Student: What are the starting sequences?

Tutor: The target, a bacterial BrnT family toxin: MFEFDPNKSASNLEKHGIDFITAQQLWQDDYRLAVPAKTQGEERFALIAKLNQKVWTAVYTERGGNIRIISVRRAREKEEQLYEHYGI

The binder, a nanobody numbered sequentially along its chain: QVQLVESGGGSAQPGGSLRLSCAVSGSISNILFAGWFRQAPGKQRELVARINADNGRTNYADSVKGRFTISRDNGWNTVYLQSNSLKPEDSAVYYCNVSRFDLELQEVYHYWGQGTQVTVSS

Backbone model:
Amino acid sequence: MFEFDPNKSASNLEKHGIDFITAQQLWQDDYRLAVPAKTQGEERFALIAKLNQKVWTAVYTERGGNIRIISVRRAREKEEQLYEHYGI
Amino acid sequence: QVQLVESGGGSAQPGGSLRLSCAVSGSISNILFAGWFRQAPGKQRELVARINADNGRTNYADSVKGRFTISRDNGWNTVYLQSNSLKPEDSAVYYCNVSRFDLELQEVYHYWGQGTQVTVSS
């Protein structure tokens, strides 16, 4: 289901306070939002979702039916607003 | 250019049903959600129903829960609102809405139809 580079997961924990094992729980959020992250090269997506009272943005790609987590950071202000109060 | 055109509005008796349709034309990729809003005279526009394009999760206003159902076709060419057990309080102009989010620009884009009138007689 999920795959990732263990070294990037460890550095993500140090830099952003979350590793990619923990970040997998973001896909359990029924209110998650998925948007394109890039328009050139390998197609990437961003998941905006909540975990432990915080909104996160995870960049990922799909490979052979698996989700490959690339990076995870705290959601930016607009991304959090979209998650909390999207679309009227 | 994306255009949304509502149809299926009209008059109904209390307890009746109407099926609203929203034809989505133009190239639209990366739909975040689609929804229906309504506005009665002198009132603010309110959310009626919304569907998340990624996981199909739906949200409904409390006033329509159990009576209204949002759906769409496989290609998101049409978004529907099945409106059952209609009440005079449901009388309003109903607007279709589609939203996208551009991650790089940090911008939400909303597309709105021109609306379709629903009138439920007393």

Student: Where do they meet?

Tutor: The site spans the target's strand from Leu33 to Pro36, neighbouring loops, and the helical stretch from Lys78 to Tyr86. All structures and binding effects here are predicted, not measured. Each round changes the best design so far, called the reference.

Student: What does arginine in place of Gln106, in CDR3, do to binding?

Tutor: Predicted binding becomes much weaker. Glutamine lies against target Arg76 and hydrogen-bonds to Glu79. The variant cannot be placed reliably; a positive charge near Arg76 may be unwelcome.

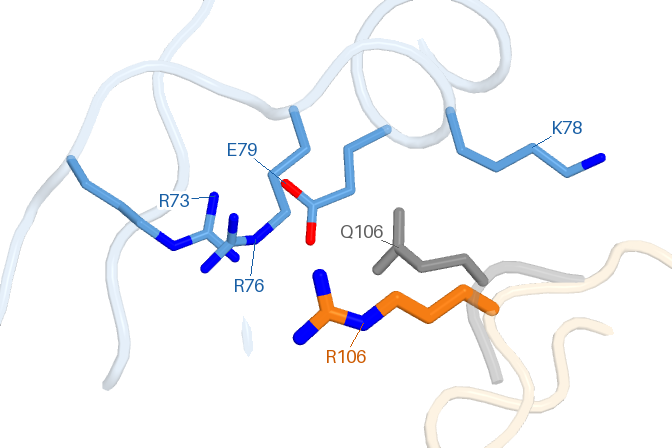
Arginine (orange) in place of Gln106 (gray), with target Arg76, Lys78 and Glu79 (blue). In every panel, a dashed line is a polar contact in that particular model; a bond that most other predictions lack is treated as absent in the text.

Student: Briefly: threonine in place of Asn55, in CDR2?

Tutor: It improves predicted binding and enters the reference. Asparagine only grazes target Asp30 and Arg32, while threonine rests against Arg32, perhaps helped by its methyl group. Binder Asn59 also gains contact with target Ile88 as framework Phe37 loses it.

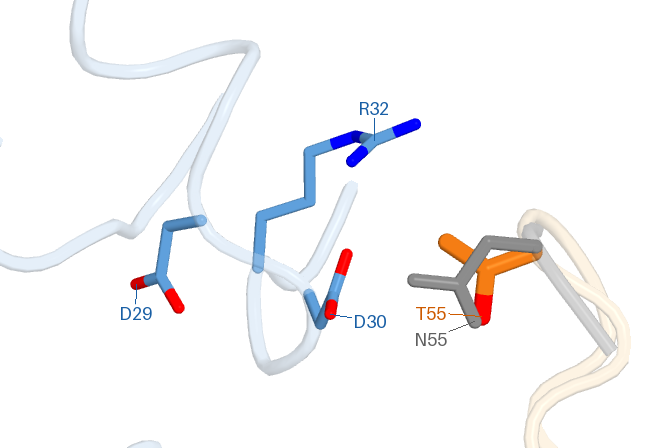
Threonine in place of Asn55, with target Asp29, Asp30 and Arg32.

Student: Is methionine in place of Phe101, in CDR3, likely to gain or lose affinity?

Tutor: It is predicted to lose affinity. Both touch target Val35 and Leu82, but methionine misses Glu79. A flat ring probably fills this space better than a flexible chain.

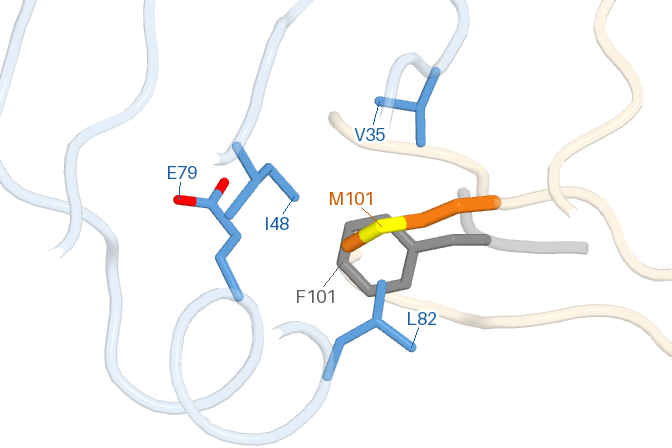
Methionine in place of Phe101, with target Val35, Glu79 and Leu82.

Student: What follows from tryptophan in place of Leu103, also in CDR3?

Tutor: Modelled binding weakens. Leucine nestles against target Val35, Ala37, Ala46 and Glu79. Tryptophan reaches target Thr57 but gives up Val35, and binder Gln106 leaves target Arg76, suggesting that the bulk displaces the loop.

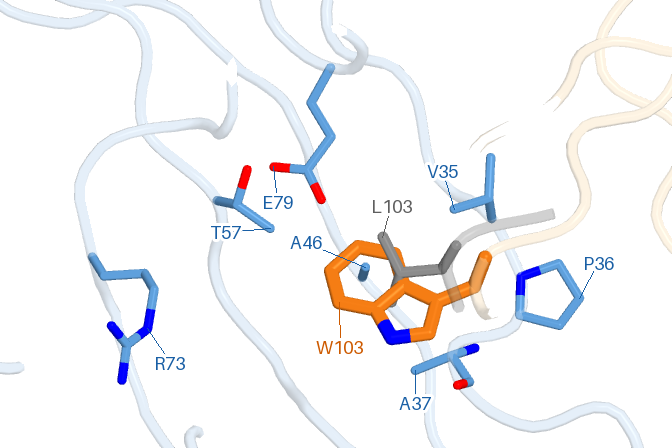
Tryptophan in place of Leu103, with target Val35, Ala37, Ala46, Thr57 and Glu79.

Student: And methionine in place of Leu103?

Tutor: It impairs predicted binding. Methionine keeps the target's Val35, Ala37 and Ala46 but loses Glu79, and binder Thr55 parts from target Arg32. Leucine's branched shape seems to matter alongside its hydrophobicity.

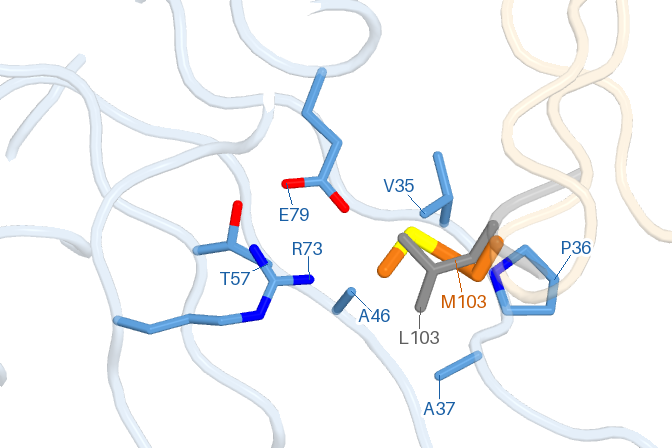
Methionine in place of Leu103, with target Val35, Ala37, Ala46 and Glu79.

Student: Would glutamate in place of Leu103 gain or lose affinity?

Tutor: A large loss is expected, and no dependable binding arrangement emerges. Putting a carboxylate among the target's valine and alanines, beside acidic Glu79, is plausibly costly.

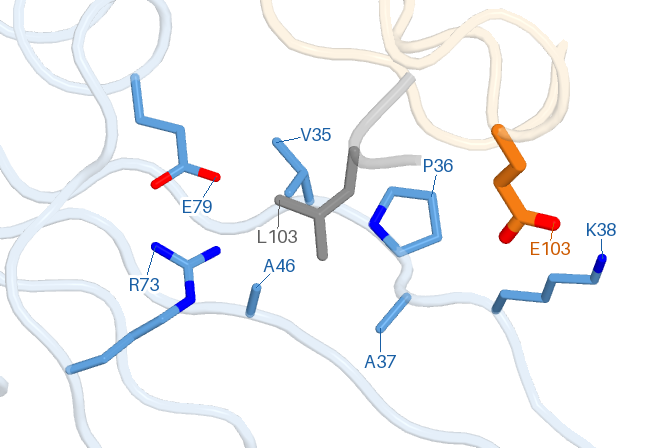
Glutamate in place of Leu103, laid onto the reference's pose, with target Val35, Ala46 and Glu79.

Student: How does serine in place of Gln106 affect binding?

Tutor: Predicted binding becomes weaker. Serine touches target Lys78 but loses Arg76 and the hydrogen bond to Glu79. It is probably too short to do glutamine's job.

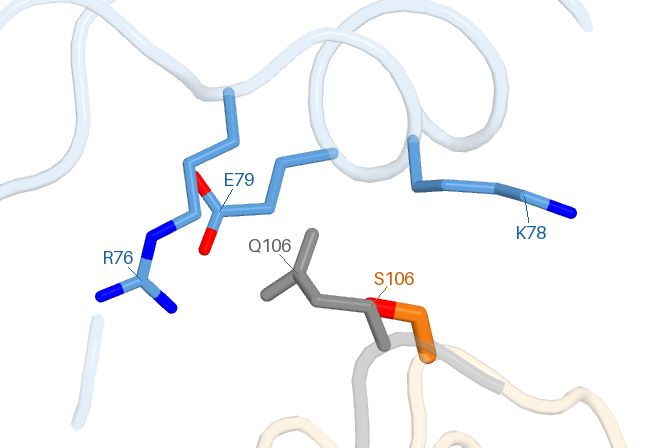
Serine in place of Gln106, with target Arg76, Lys78 and Glu79.

Student: Briefly: valine in place of Phe33, in CDR1?

Tutor: It improves modelled binding and is carried forward. Valine keeps target Tyr86 while releasing target Leu33, and binder Arg57 gains a hydrogen bond to the target's Ile88 backbone. The smaller side chain may let the surfaces settle together.

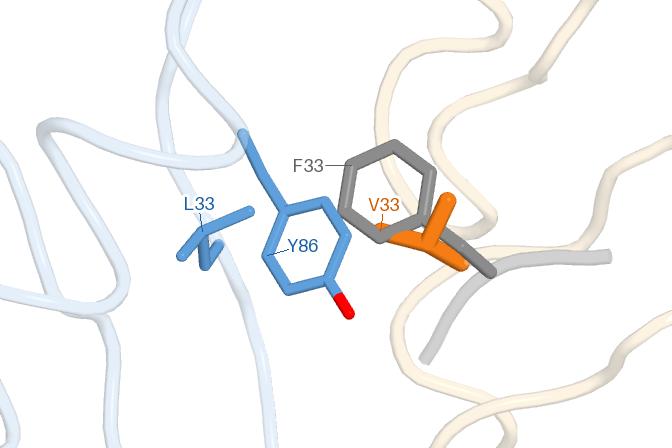
Valine in place of Phe33, with target Leu33 and Tyr86.

Student: Is phenylalanine in place of Leu103 likely to raise or lower affinity?

Tutor: It lowers predicted affinity. The ring retains target Val35, Ala37 and Ala46 and adds Thr57, but binder Gln106 loses target Arg76. As with tryptophan, extra bulk apparently disturbs a neighbour.

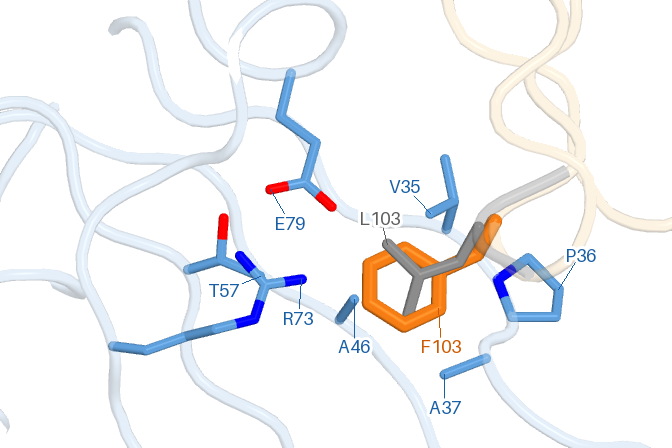
Phenylalanine in place of Leu103, with target Val35, Ala37, Ala46 and Thr57.

Student: What is the consequence of histidine in place of Ser99, in CDR3?

Tutor: Computed binding weakens. Serine hydrogen-bonds to target Tyr86, whereas histidine merely leans on it. A small hydroxyl seems the better partner here.

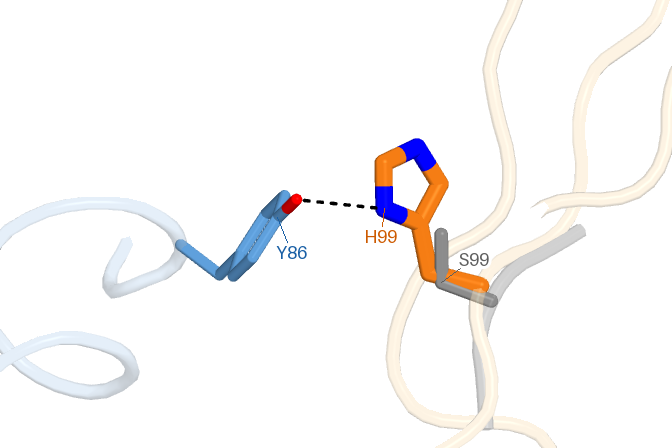
Histidine in place of Ser99, with target Tyr86.

Student: In short, tyrosine in place of Gln106?

Tutor: It greatly impairs predicted binding. Tyrosine keeps glutamine's contacts, touches target Lys78 and adds a hydrogen bond to Arg76. However, binder Arg50 and Ser99 both lose target Tyr86, so accommodating the ring may strain the wider interface.

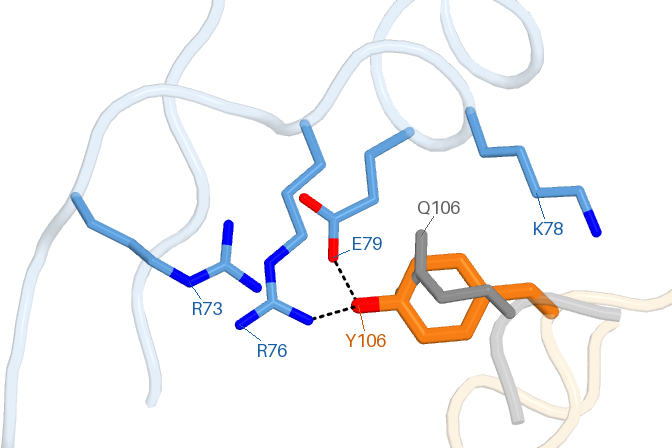
Tyrosine in place of Gln106, with target Arg76, Lys78 and Glu79.

Student: With Val33 now in the binder, does methionine in place of Phe101 gain or lose affinity?

Tutor: The predicted loss is large. Here phenylalanine touches target Val35, Ile48, Lys78, Glu79 and Leu82; methionine reaches only Ala46 and Glu79, and the binder shifts position. That suggests the ring anchors it.

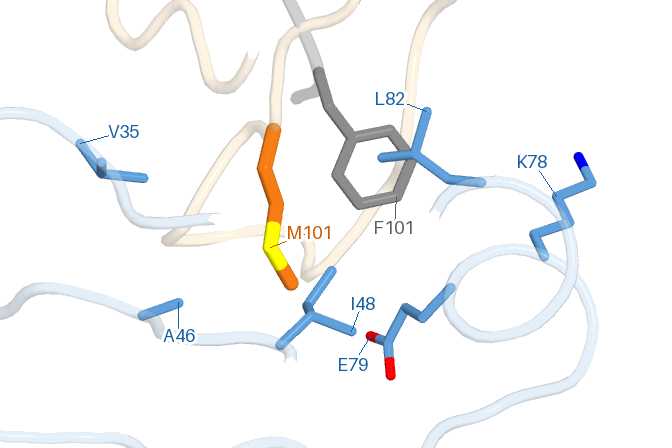
Methionine in place of Phe101, with target Val35, Ala46, Ile48, Lys78, Glu79 and Leu82.

Student: What does asparagine in place of Leu32, in CDR1, do?

Tutor: Modelled binding becomes far weaker. Leucine bridges target Leu33, Leu82 and Tyr86. Asparagine only brushes the nearby strand, and binder Ser99 loses its bond to Tyr86. A polar amide presumably suits this hydrophobic patch poorly.

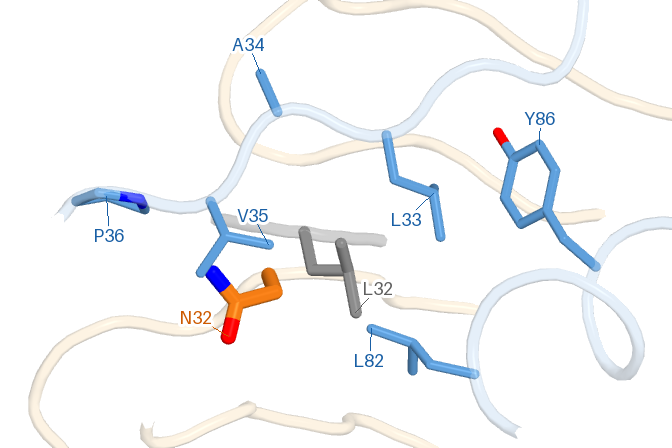
Asparagine in place of Leu32, with target Leu33, Leu82 and Tyr86.

Student: Briefly: proline in place of Glu104, in CDR3?

Tutor: It sharply impairs predicted binding. Neither residue consistently touches the target, but binder Leu103 loses target Val35. Proline's constrained backbone may reshape the loop.

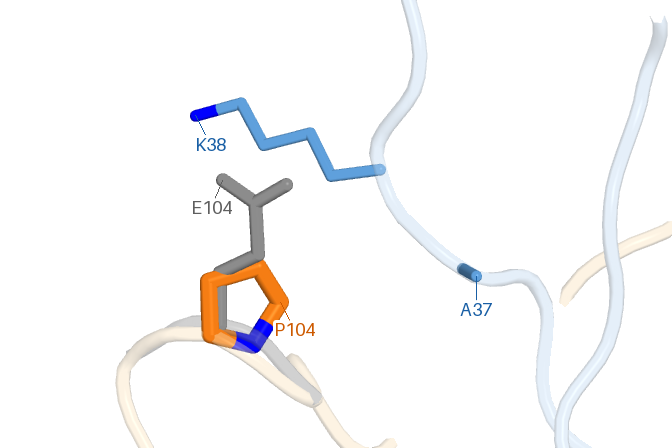
Proline in place of Glu104, with target Ala37 and Lys38.

Student: Should tryptophan in place of Phe101 gain or lose affinity?

Tutor: It is expected to lose a great deal, and its placement is uncertain. The double ring may not fit the space phenylalanine occupies between the target's strand and helix.

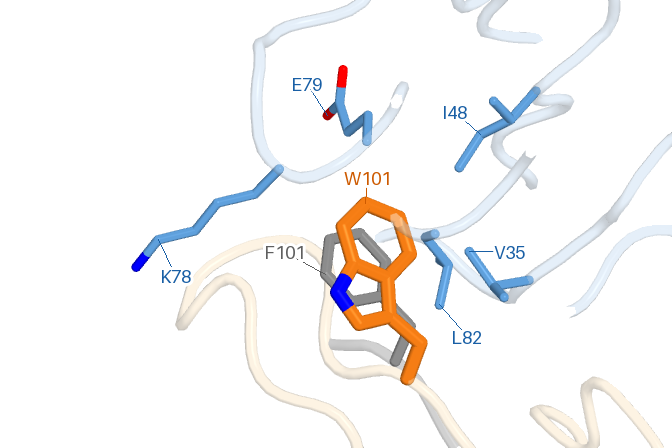
Tryptophan in place of Phe101, with target Val35, Ile48 and Leu82.

Student: What effect has aspartate in place of Glu104?

Tutor: Predicted binding weakens. Aspartate skims target Lys38, where glutamate has no lasting contact, but binder Leu103 again loses target Val35. Position 104 seems to influence how its neighbour sits.

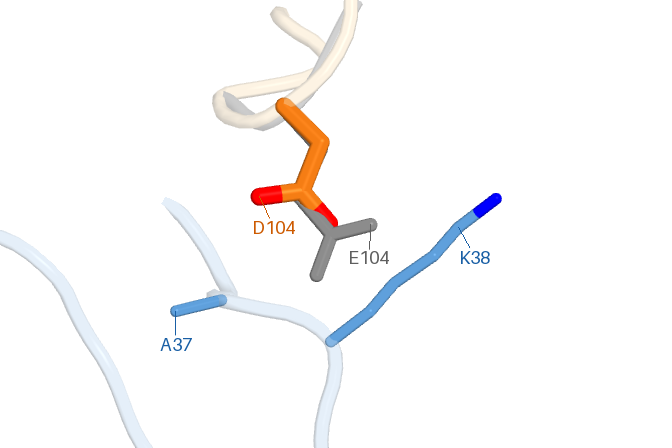
Aspartate in place of Glu104, with target Ala37 and Lys38.

Student: In brief, phenylalanine in place of Asn52, in CDR2?

Tutor: It has essentially no predicted effect, so the reference stands. A hydrogen bond to the target's Arg32 backbone gives way to ring contacts with its Leu33 and Tyr86, and binder Asp54 loses a salt bridge to Arg32. Gains and losses apparently cancel.

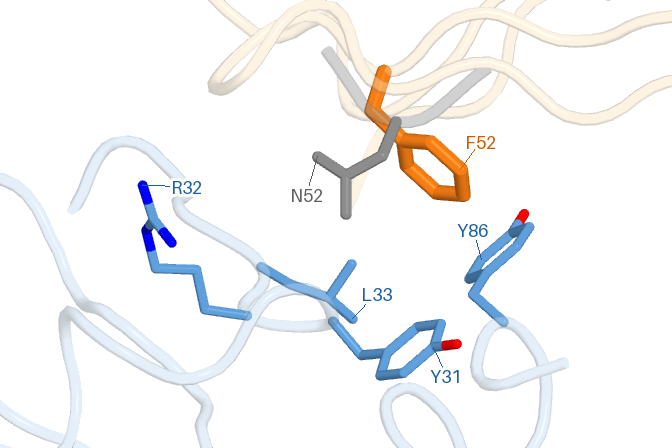
Phenylalanine in place of Asn52, with target Arg32, Leu33 and Tyr86.

Student: Is glycine in place of Ser29, in CDR1, likely to gain or lose affinity?

Tutor: It gains predicted affinity and joins the reference. Serine hardly reaches target Pro36, glycine holds no contact, and binder Arg57 loses its bond to target Ile88. The contacts don't explain this gain.

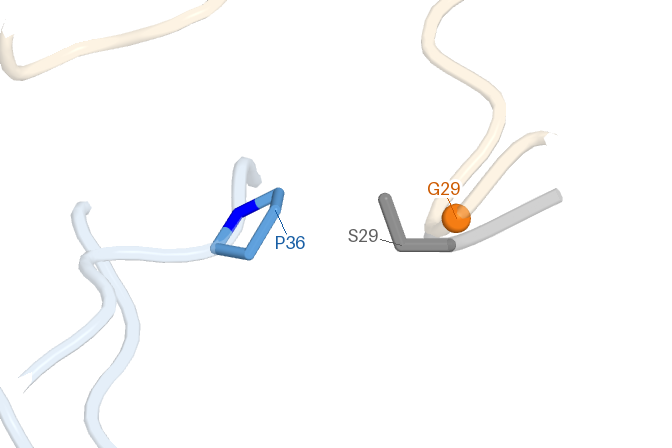
Glycine in place of Ser29, with target Pro36.

Student: What does glutamate in place of Val108, in CDR3, do to binding?

Tutor: Predicted binding becomes stronger, and the change is kept. Glutamate preserves valine's contact with target Leu82 and adds contact and a hydrogen bond with Tyr86, its length probably allowing both. Binder Glu104 also reaches target Lys38, and Gln106 takes over target Lys78 from Phe101.

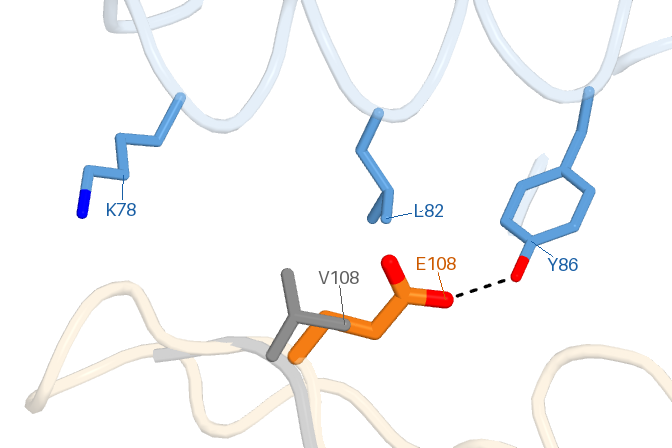
Glutamate in place of Val108, with target Lys78, Leu82 and Tyr86.

Student: Which design is best overall?

Tutor: The one combining Gly29, Val33, Thr55 and Glu108. It is predicted to bind far better than the start, with a confidently modelled interface.

Its sequence: QVQLVESGGGSAQPGGSLRLSCAVSGSIGNILVAGWFRQAPGKQRELVARINADTGRTNYADSVKGRFTISRDNGWNTVYLQSNSLKPEDSAVYYCNVSRFDLELQEEYHYWGQGTQVTVSS

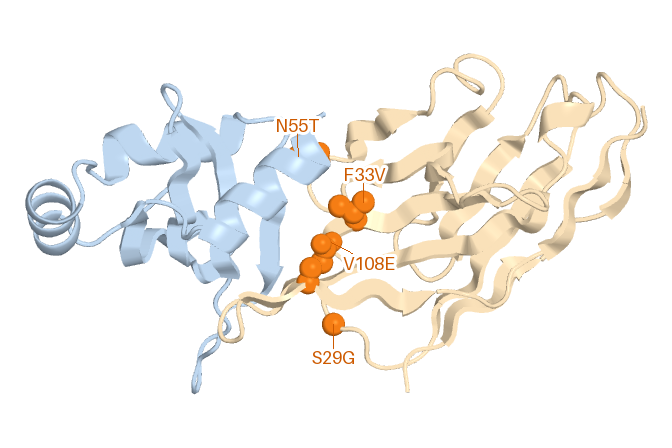
The final complex, target pale blue and binder pale orange, with changed side chains as orange spheres.

Student: What does this target want from a binder?

Tutor: The predictions favor a closely fitted hydrophobic centre. Binder Leu32 covers target Leu33, Leu82 and Tyr86, Phe101 sits between target Val35 and Leu82, and Leu103 meets target Val35, Ala37 and Ala46.

Around it they favor polar side chains of the right reach: binder Ser99 and Glu108 bonding to target Tyr86, Gln106 to target Glu79, and Glu104 to target Lys38. Compact Val33 and Thr55 and flexible Gly29 also suit the binder, while its position 52 tolerates an amide or a ring.

They disfavor polar replacements for the central leucines, methionine or larger rings at binder positions 101 and 103, histidine at 99, proline or aspartate at 104, and arginine, tyrosine or serine at 106. An added contact is of little use if it dislodges the contacts around it.